# Shaping a minibinder for a squid myosin regulatory light chain

The target is myosin regulatory light chain LC-2 from the mantle muscle of Todarodes pacificus.

Target sequence: AEEAPRRVKLSQRQMQELKEAFTMIDQDRDGFIGMEDLKDMFSSLGRVPPDDELNAMLKECPGQLNFTAFLTLFGEKVSGTDPEDALRNAFSMFDEDGQGFIPEDYLKDLLENMGDNFSKEEIKNVWKDAPLKNKQFNYNKMVDIKGKAEDED

Starting binder, 68 residues: PKILTKKEKAAVTYKSGMAIMAWFFTILAKSKAKEEKDGKLKEKYRKKAILANLVMFIYLASFKNIQN

Co-folded model of the target and the binder:
Amino acid sequence: AEEAPRRVKLSQRQMQELKEAFTMIDQDRDGFIGMEDLKDMFSSLGRVPPDDELNAMLKECPGQLNFTAFLTLFGEKVSGTDPEDALRNAFSMFDEDGQGFIPEDYLKDLLENMGDNFSKEEIKNVWKDAPLKNKQFNYNKMVDIKGKAEDED
Amino acid sequence: PKILTKKEKAAVTYKSGMAIMAWFFTILAKSKAKEEKDGKLKEKYRKKAILANLVMFIYLASFKNIQN
Repeated sequence: AEEAPRRVKLSQRQMQELKEAFTMIDQDRDGFIGMEDLKDMFSSLGRVPPDDELNAMLKECPGQLNFTAFLTLFGEKVSGTDPEDALRNAFSMFDEDGQGFIPEDYLKDLLENMGDNFSKEEIKNVWKDAPLKNKQFNYNKMVDIKGKAEDED
Repeated sequence: PKILTKKEKAAVTYKSGMAIMAWFFTILAKSKAKEEKDGKLKEKYRKKAILANLVMFIYLASFKNIQN
């Protein structure tokens, strides 16, 4: 019998990527994600959050963060978040006059924190396609252009 | 002030910046994976894109809970 439907509504691609993410994060292959696994994952992306932030992520799961708990917890974050709307909100935190623009230099400073993952030229290529006007970045237009998922076709 | 200023700013500002950074990371990693011809490097950046995309959602979901 159906007790209650889960709120996790993931596409086939989203589910595959979550499954793959779990495998990548669980490097010691003990079937659980621990503190060291999180630190290794964030380190590979260039910046490791403080321990108390990482502990808060783990504590969202009342038990051990095994595969099933991972899919439930992070699947809900993925399925429950419209990334286009959420990204516009995130950008708006930096848009002091509310005109839909943020200074280009502010974004460049932010992007310099990616560590050694990309060359200066690769980071600069983001700007070649960016909707810039008078050194102002139109973040709504950028979200429109880059926020379209590959699954639209 | 720059994103690296002292710990005066609200948690929402930090999480917003992390989400934006993760989003651009995802874009760059996908682009590099497409252009890279070495199969191992291509796979490396494809995997980084998956992880960065997940990080983006972690931060986007979490700051929604503290923002009205």

All structures and binding outcomes here are computed predictions, and none has been measured.

## Contacts along the two binder helices

What happens when the binder's first helix takes p.Thr13Arg and p.Tyr14Lys together? Predicted binding hardly moves, so the starting design remains the incumbent, our best so far. Arg13 keeps threonine's contact with target Phe94 and adds a hydrogen bond to the backbone of target Met93. Tyr14 rests against target Glu53, whereas Lys14 finds no steady partner. The two effects may cancel.

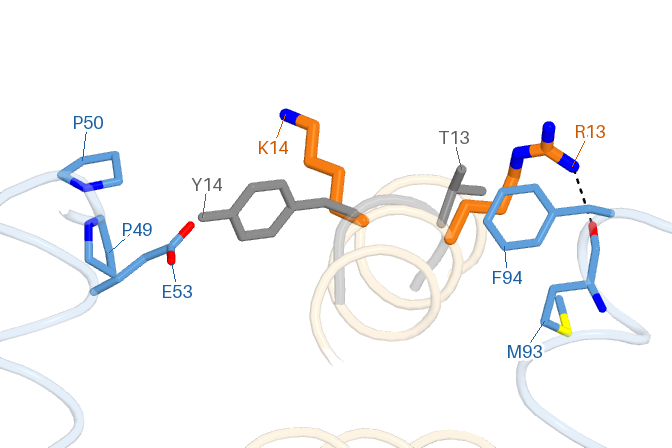
The replacements p.Thr13Arg and p.Tyr14Lys near target Glu53, Met93 and Phe94, with old side chains gray, new ones orange and target residues blue. Throughout, dashed lines are the polar contacts of just the one model drawn; some don't hold up in repeat predictions, and the text doesn't count them.

How about p.Thr13Ile, paired with p.Phe57Lys on the second helix? This design gives a predicted loss. Isoleucine touches target Phe94 just as threonine does. Phe57, however, spreads across target Val78, Thr81 and Pro83, and lysine retains only Val78. Trading a broad ring for a thin, charged chain on this largely nonpolar patch is the likelier cause, though neither replacement is tested alone.

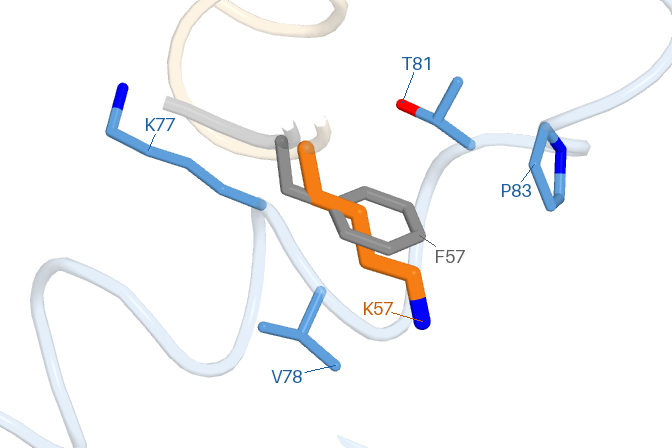
The replacement p.Phe57Lys beside target Lys77, Val78, Thr81 and Pro83.

What does p.Lys32Leu, which removes a charge from the first helix, do by itself? It brings a predicted loss. Leucine still lies against target Phe118 and Glu122, but it cannot form lysine's salt bridge to the glutamate. We can infer that the charge pairing matters in this incumbent, and that hydrocarbon contact is a poor substitute.

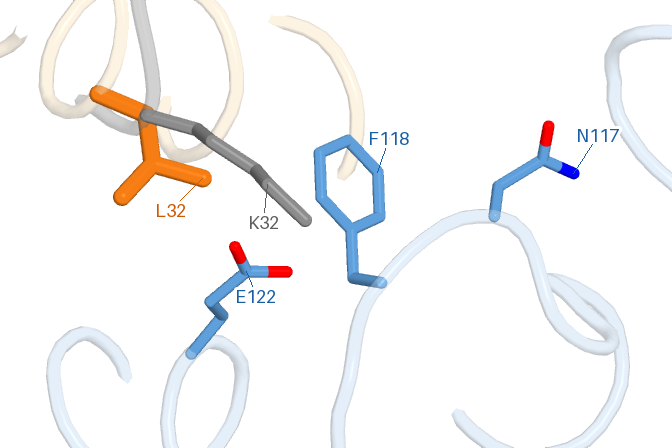
The site of p.Lys32Leu, with target Asn117, Phe118 and Glu122.

Suppose each helix receives an arginine, through p.Thr13Arg and p.Lys47Arg? The result is a slight predicted gain, and both replacements enter the new incumbent. Arg13 again reaches the backbone of target Met93 while staying against Phe94. At binder position 47, arginine and lysine both lean on target Met24. The added hydrogen bond is a plausible source of the gain, but this design cannot divide the credit.

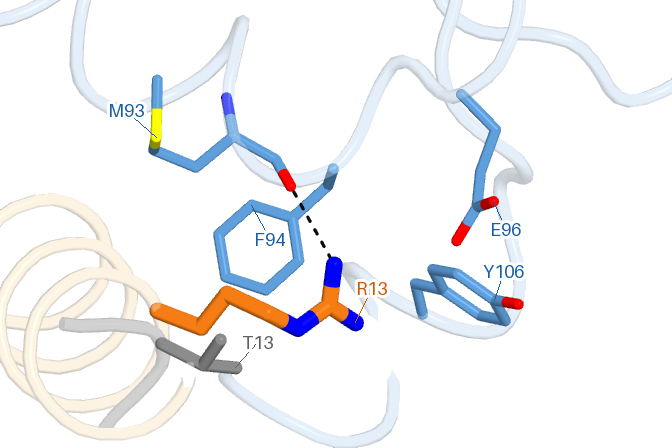
The replacement p.Thr13Arg among target Met93, Phe94, Glu96 and Tyr106.

## The first helix, the target's Phe118 loop and nearby surfaces

Where does added polarity on both helices, from p.Phe25Tyr and p.Ala52Asn, leave us? The prediction is about level, and the incumbent stays. Phe25 contacts target Leu45, Met114, Asn117 and Phe118. Tyrosine leaves the first two and hydrogen bonds to the loop backbone from Asp116 to Phe118, while Asn52 meets target Leu45 more fully than alanine does. Binder Leu28 loses nonpolar contacts, which may offset the new bonds.

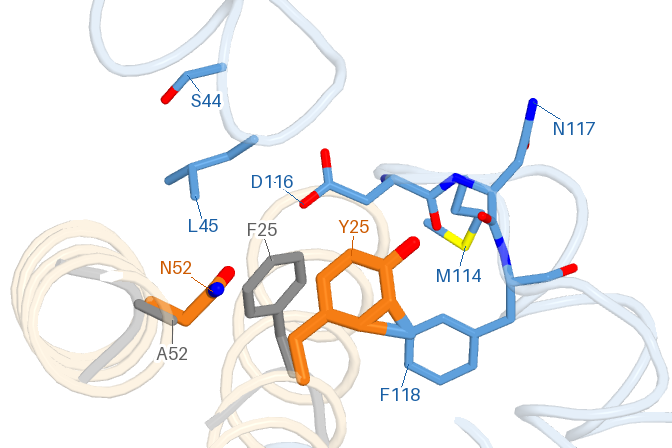
The replacements p.Phe25Tyr and p.Ala52Asn with target Leu45, Met114, Asp116, Asn117 and Phe118.

How does p.Lys32Arg, an exchange of one positive side chain for another, compare? There is no real predicted change. Arginine gives up lysine's contact with target Phe118 and its hydrogen bond to the backbone of Asn117, yet preserves the salt bridge with target Glu122. Set beside the leucine result, this suggests that charge is the useful feature here.

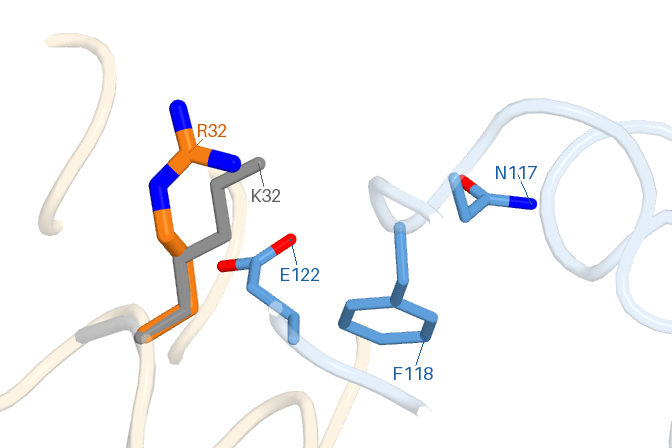
The replacement p.Lys32Arg next to target Asn117, Phe118 and Glu122.

What if the second helix reverses a charge with p.Lys44Glu and restores a lysine with p.Arg47Lys? Predicted binding holds steady. Binder position 44 has no lasting target contact with either charge, and position 47 meets target Met24 with either side chain. This hints that binder Arg47 contributes little to the earlier gain, although it remains in the incumbent.

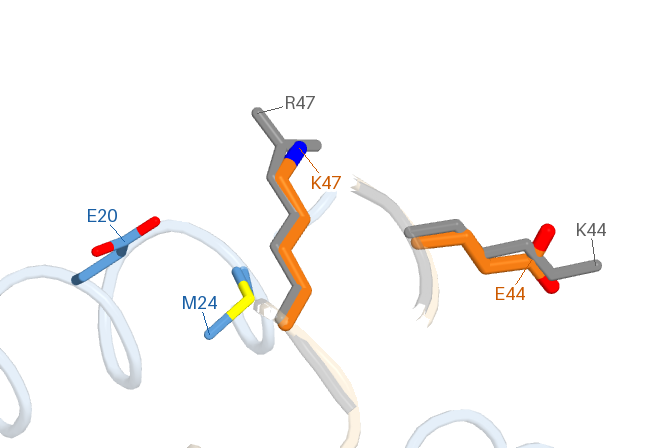
The replacements p.Arg47Lys and p.Lys44Glu, shown with target Glu20 and Met24.

Does ring size matter in p.Trp23Phe, midway along the first helix? Little, as the design comes out even with the incumbent. Tryptophan sits among target Leu87, Phe91, Met142, Val143 and Lys146, and phenylalanine reaches all but Val143. The smaller ring apparently covers enough of this mostly hydrophobic pocket.

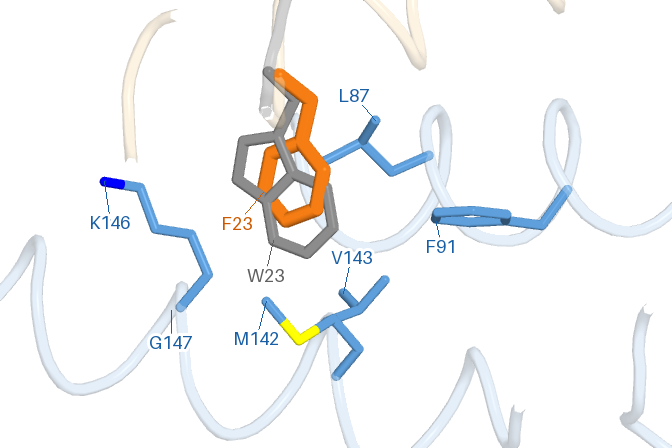
The replacement p.Trp23Phe amid target Leu87, Phe91, Met142, Val143 and Lys146.

And when p.Ser16Lys accompanies p.Trp23Phe on the same helix? The prediction is again essentially unchanged, so neither is kept. Phe23 behaves as before. Lys16 retains serine's contacts with target Ala90 and Met93, leaves Phe94 and hydrogen bonds to Asn89. Nearby, binder Arg13 loses its bond to the target backbone, so one polar contact may simply be traded for another.

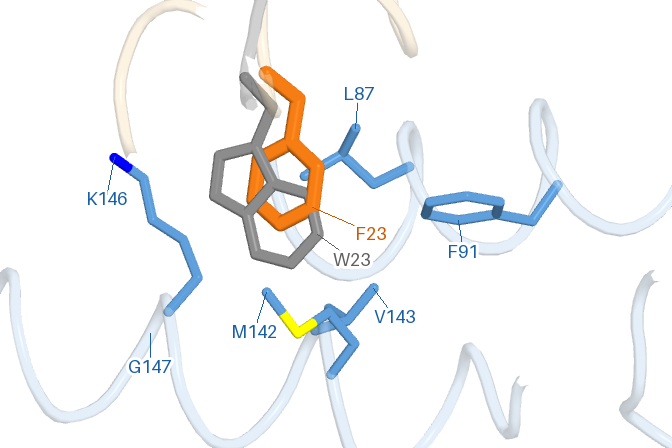
A view of p.Trp23Phe with target Leu87, Phe91, Met142 and Lys146.

What follows from p.Phe25Lys, which puts a charge in place of an aromatic ring? A predicted gain follows, and this design becomes the incumbent. Lysine lets go of target Leu45 and Met114, lies along Asp116 and Phe118, and forms a salt bridge with Glu122. The site seems to suit a flexible chain whose carbons can rest on the target's ring while its polar tip faces acidic surroundings.

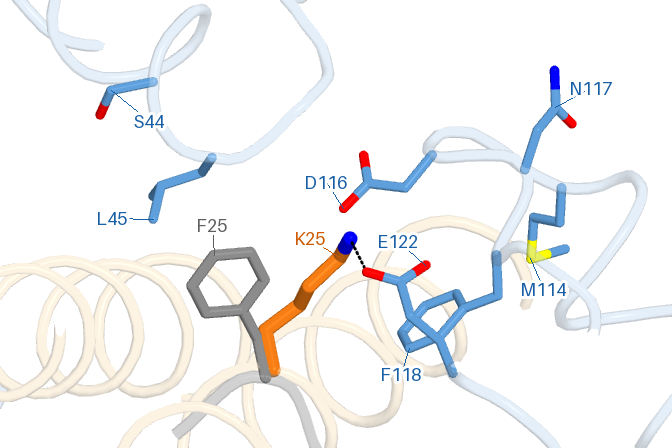
The replacement p.Phe25Lys with target Leu45, Met114, Asp116, Phe118 and Glu122.

## The second helix and its first-helix neighbours

Can you call the outcome when p.Val12Phe enlarges a first-helix side chain and p.Ile58Val trims one on the second? It is a predicted loss. Position 12 still touches target Met93, and position 58 still touches target Phe74, so those contacts do not explain it. Valine may fill its space less well, or phenylalanine may fit awkwardly, and the pair cannot tell us which.

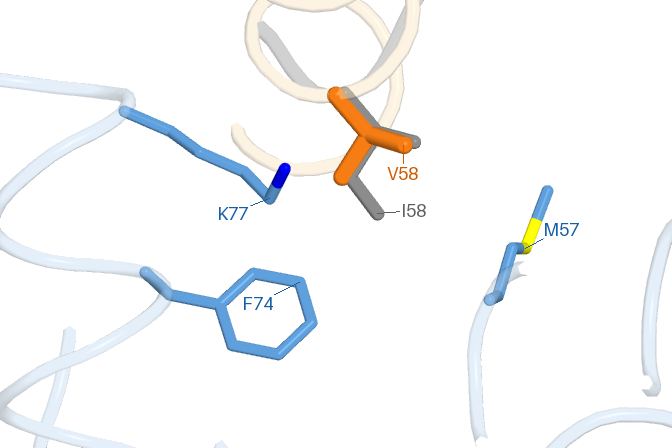
The replacement p.Ile58Val near target Met57, Phe74 and Lys77.

What do p.Ser62Asp and p.Phe63Val do toward the end of the second helix? Together they yield a predicted gain, and both are carried forward. Ser62 has no steady partner, but aspartate forms a salt bridge with target Lys77. Phe63 lies on target Asn89 and Ala90, whereas valine only grazes Asn89. Binder Lys15 also picks up a salt bridge with target Glu53. Better charge pairing is a reasonable explanation, though removing the ring could contribute too.

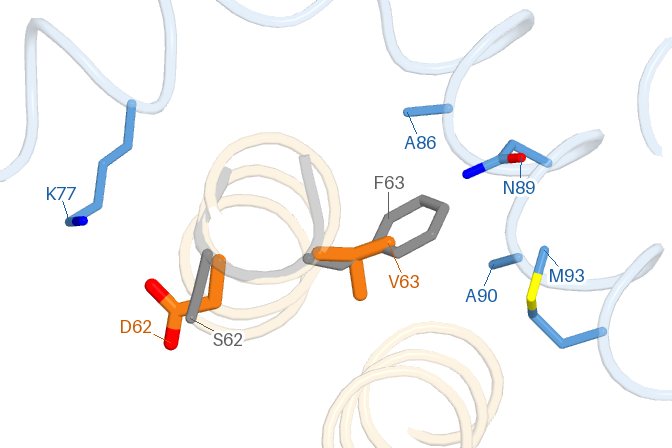
The replacements p.Phe63Val and p.Ser62Asp beside target Lys77, Asn89 and Ala90.

How does this incumbent respond to p.Lys25Gln with p.Val55Met, one on each helix? It suffers a predicted loss. Glutamine stays on target Phe118 and bonds to the backbone of Leu45, giving up lysine's links to Asn117 and Glu122. Met55 meets the same target residues as valine: Met41, Phe42 and Leu45. From this design alone, we could suspect either the missing charge or crowding by the longer methionine.

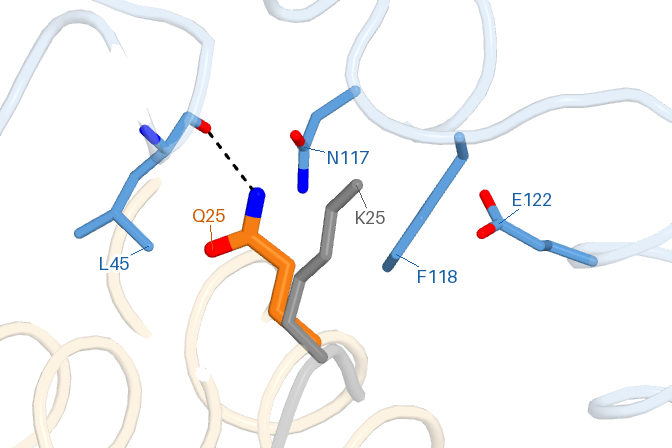
The replacement p.Lys25Gln with target Leu45, Asn117, Phe118 and Glu122.

What would you expect from p.Ser16Lys and p.Lys25Arg, both on the first helix? The answer is a predicted loss. Arg25 forms salt bridges with target Asp116 and Glu122, and Lys16 bonds to target Asn89. Elsewhere, binder Val12 loses its contact with target Met93, Arg13 its backbone hydrogen bond, and Lys15 its salt bridge. Those disturbances around position 16 may outweigh the additions.

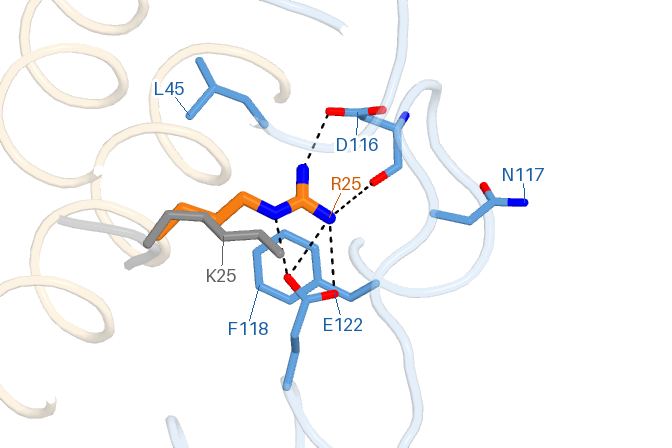
The replacement p.Lys25Arg near target Asp116, Phe118 and Glu122.

What about p.Leu51Tyr alone, in the middle of the second helix? The binder takes a predicted loss. Leucine nestles among target Ala21, Met24, Ile25 and Met41. Tyrosine leaves Ala21, reaches Ser44 and hydrogen bonds to the backbone of Met24 and Ile25, while binder Ile50 slips off Met24. This hydrophobic patch probably fits a compact aliphatic side chain better than a long ring with a polar tip.

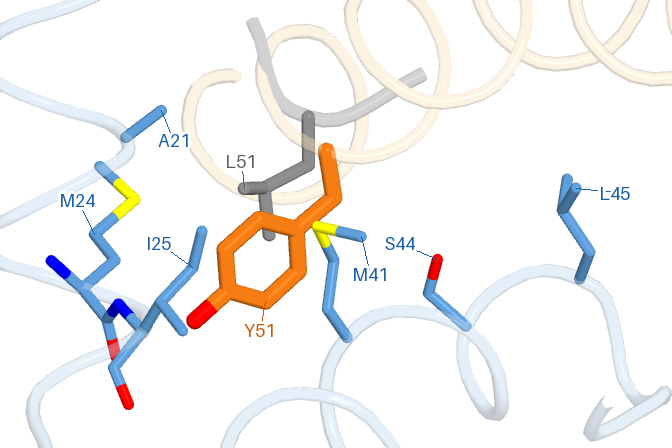
The replacement p.Leu51Tyr among target Ala21, Met24, Ile25, Met41 and Ser44.

## The middle of the first helix

How do p.Trp23Phe and p.Lys25Arg fare as a pair? They leave predicted binding about where it is, and the incumbent stands. Phe23 keeps tryptophan's partners apart from target Val143. Arg25 holds target Phe118 and Glu122, exchanging the bond to Asn117 for a salt bridge with Asp116. Arginine thus looks tolerable, and its earlier loss may depend on being combined with Lys16.

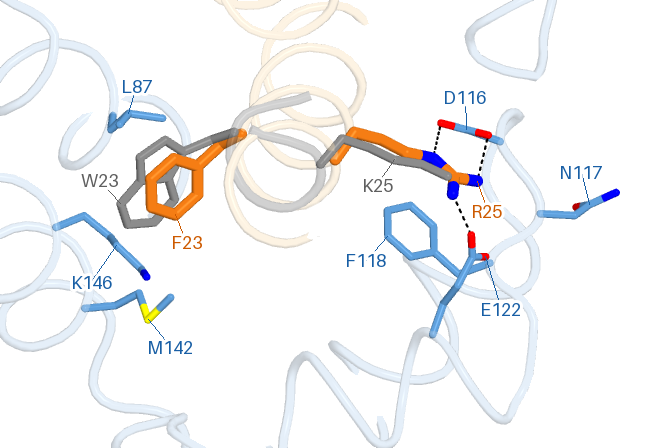
The replacements p.Trp23Phe and p.Lys25Arg with target Leu87, Asp116, Phe118, Glu122 and Met142.

What happens when p.Phe24Leu makes an aromatic position aliphatic? Neither a predicted gain nor a loss emerges. Leucine drops the contact with target Phe91 but keeps Leu111, Phe118 and Val126. Hydrophobic bulk appears to matter more in this pocket than the ring itself.

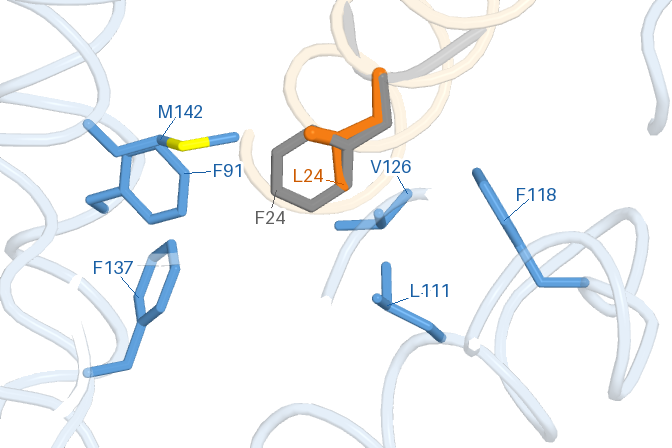
The replacement p.Phe24Leu amid target Phe91, Leu111, Phe118 and Val126.

And a methionine on each helix, from p.Phe24Met and p.Gln67Met? This design is also predicted to be on a par with the incumbent. Binder Met24 keeps the ring's partners and adds target Phe137, consistent with a pocket that accepts varied nonpolar shapes. Near the binder's end, Met67 trades glutamine's hydrogen bond to target Asn89 for contact with Met93.

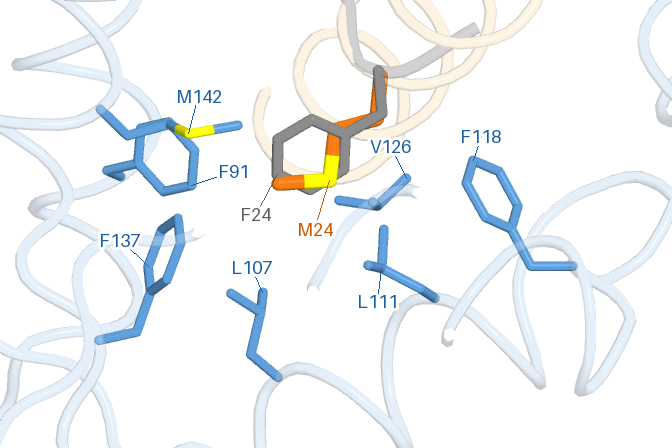
The replacement p.Phe24Met with target Phe91, Leu111, Phe118, Val126 and Phe137.

What does p.Lys25Gln do on its own? It makes no appreciable predicted difference, so lysine stays. The salt bridge to target Glu122 disappears, but glutamine touches Met114 and Phe118 and hydrogen bonds to Asn117 and the backbone of Leu45. A positive charge therefore seems dispensable here. The earlier loss with glutamine now points toward p.Val55Met, or toward that combination.

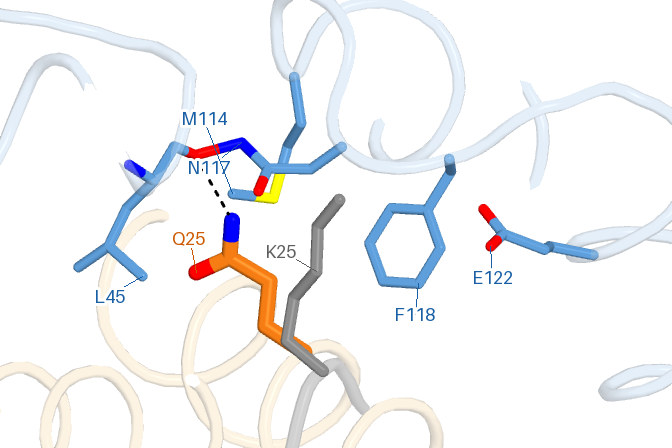
The replacement p.Lys25Gln beside target Leu45, Met114, Asn117, Phe118 and Glu122.

## The whole interface

The best design overall carries p.Thr13Arg, p.Phe25Lys, p.Lys47Arg, p.Ser62Asp and p.Phe63Val. It shows a large predicted gain over the start, and its interface is modelled with confidence.

Its sequence: PKILTKKEKAAVRYKSGMAIMAWFKTILAKSKAKEEKDGKLKEKYRRKAILANLVMFIYLADVKNIQN

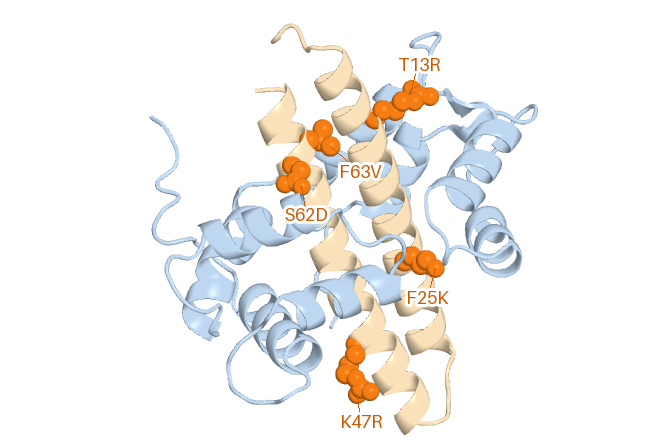
The whole final complex, with the target pale blue, the binder pale orange and side chains that differ from the start as orange spheres.

So what does this target want from a binder? The predictions favor a hydrophobic face on both helices, carried by binder Ile20, Met21, Trp23 and Phe24 on the first and Leu51, Leu54, Val55, Phe57, Ile58 and Leu60 on the second. Position 23 also accepts phenylalanine, and position 24 leucine or methionine.

Around that core, they favor a flexible polar side chain at binder position 25, where lysine and glutamine do about equally well. They also favor Asp62 opposite target Lys77, tested only with Val63, and more tentatively binder Arg13 by the backbone of target Met93.

They argue against tyrosine at binder position 51, and against leucine at 32 where it removes a salt bridge to target Glu122. Lysine at 57, methionine at 55, valine at 58 with phenylalanine at 12, and lysine at 16 with arginine at 25 are also best avoided, although that evidence comes from paired replacements.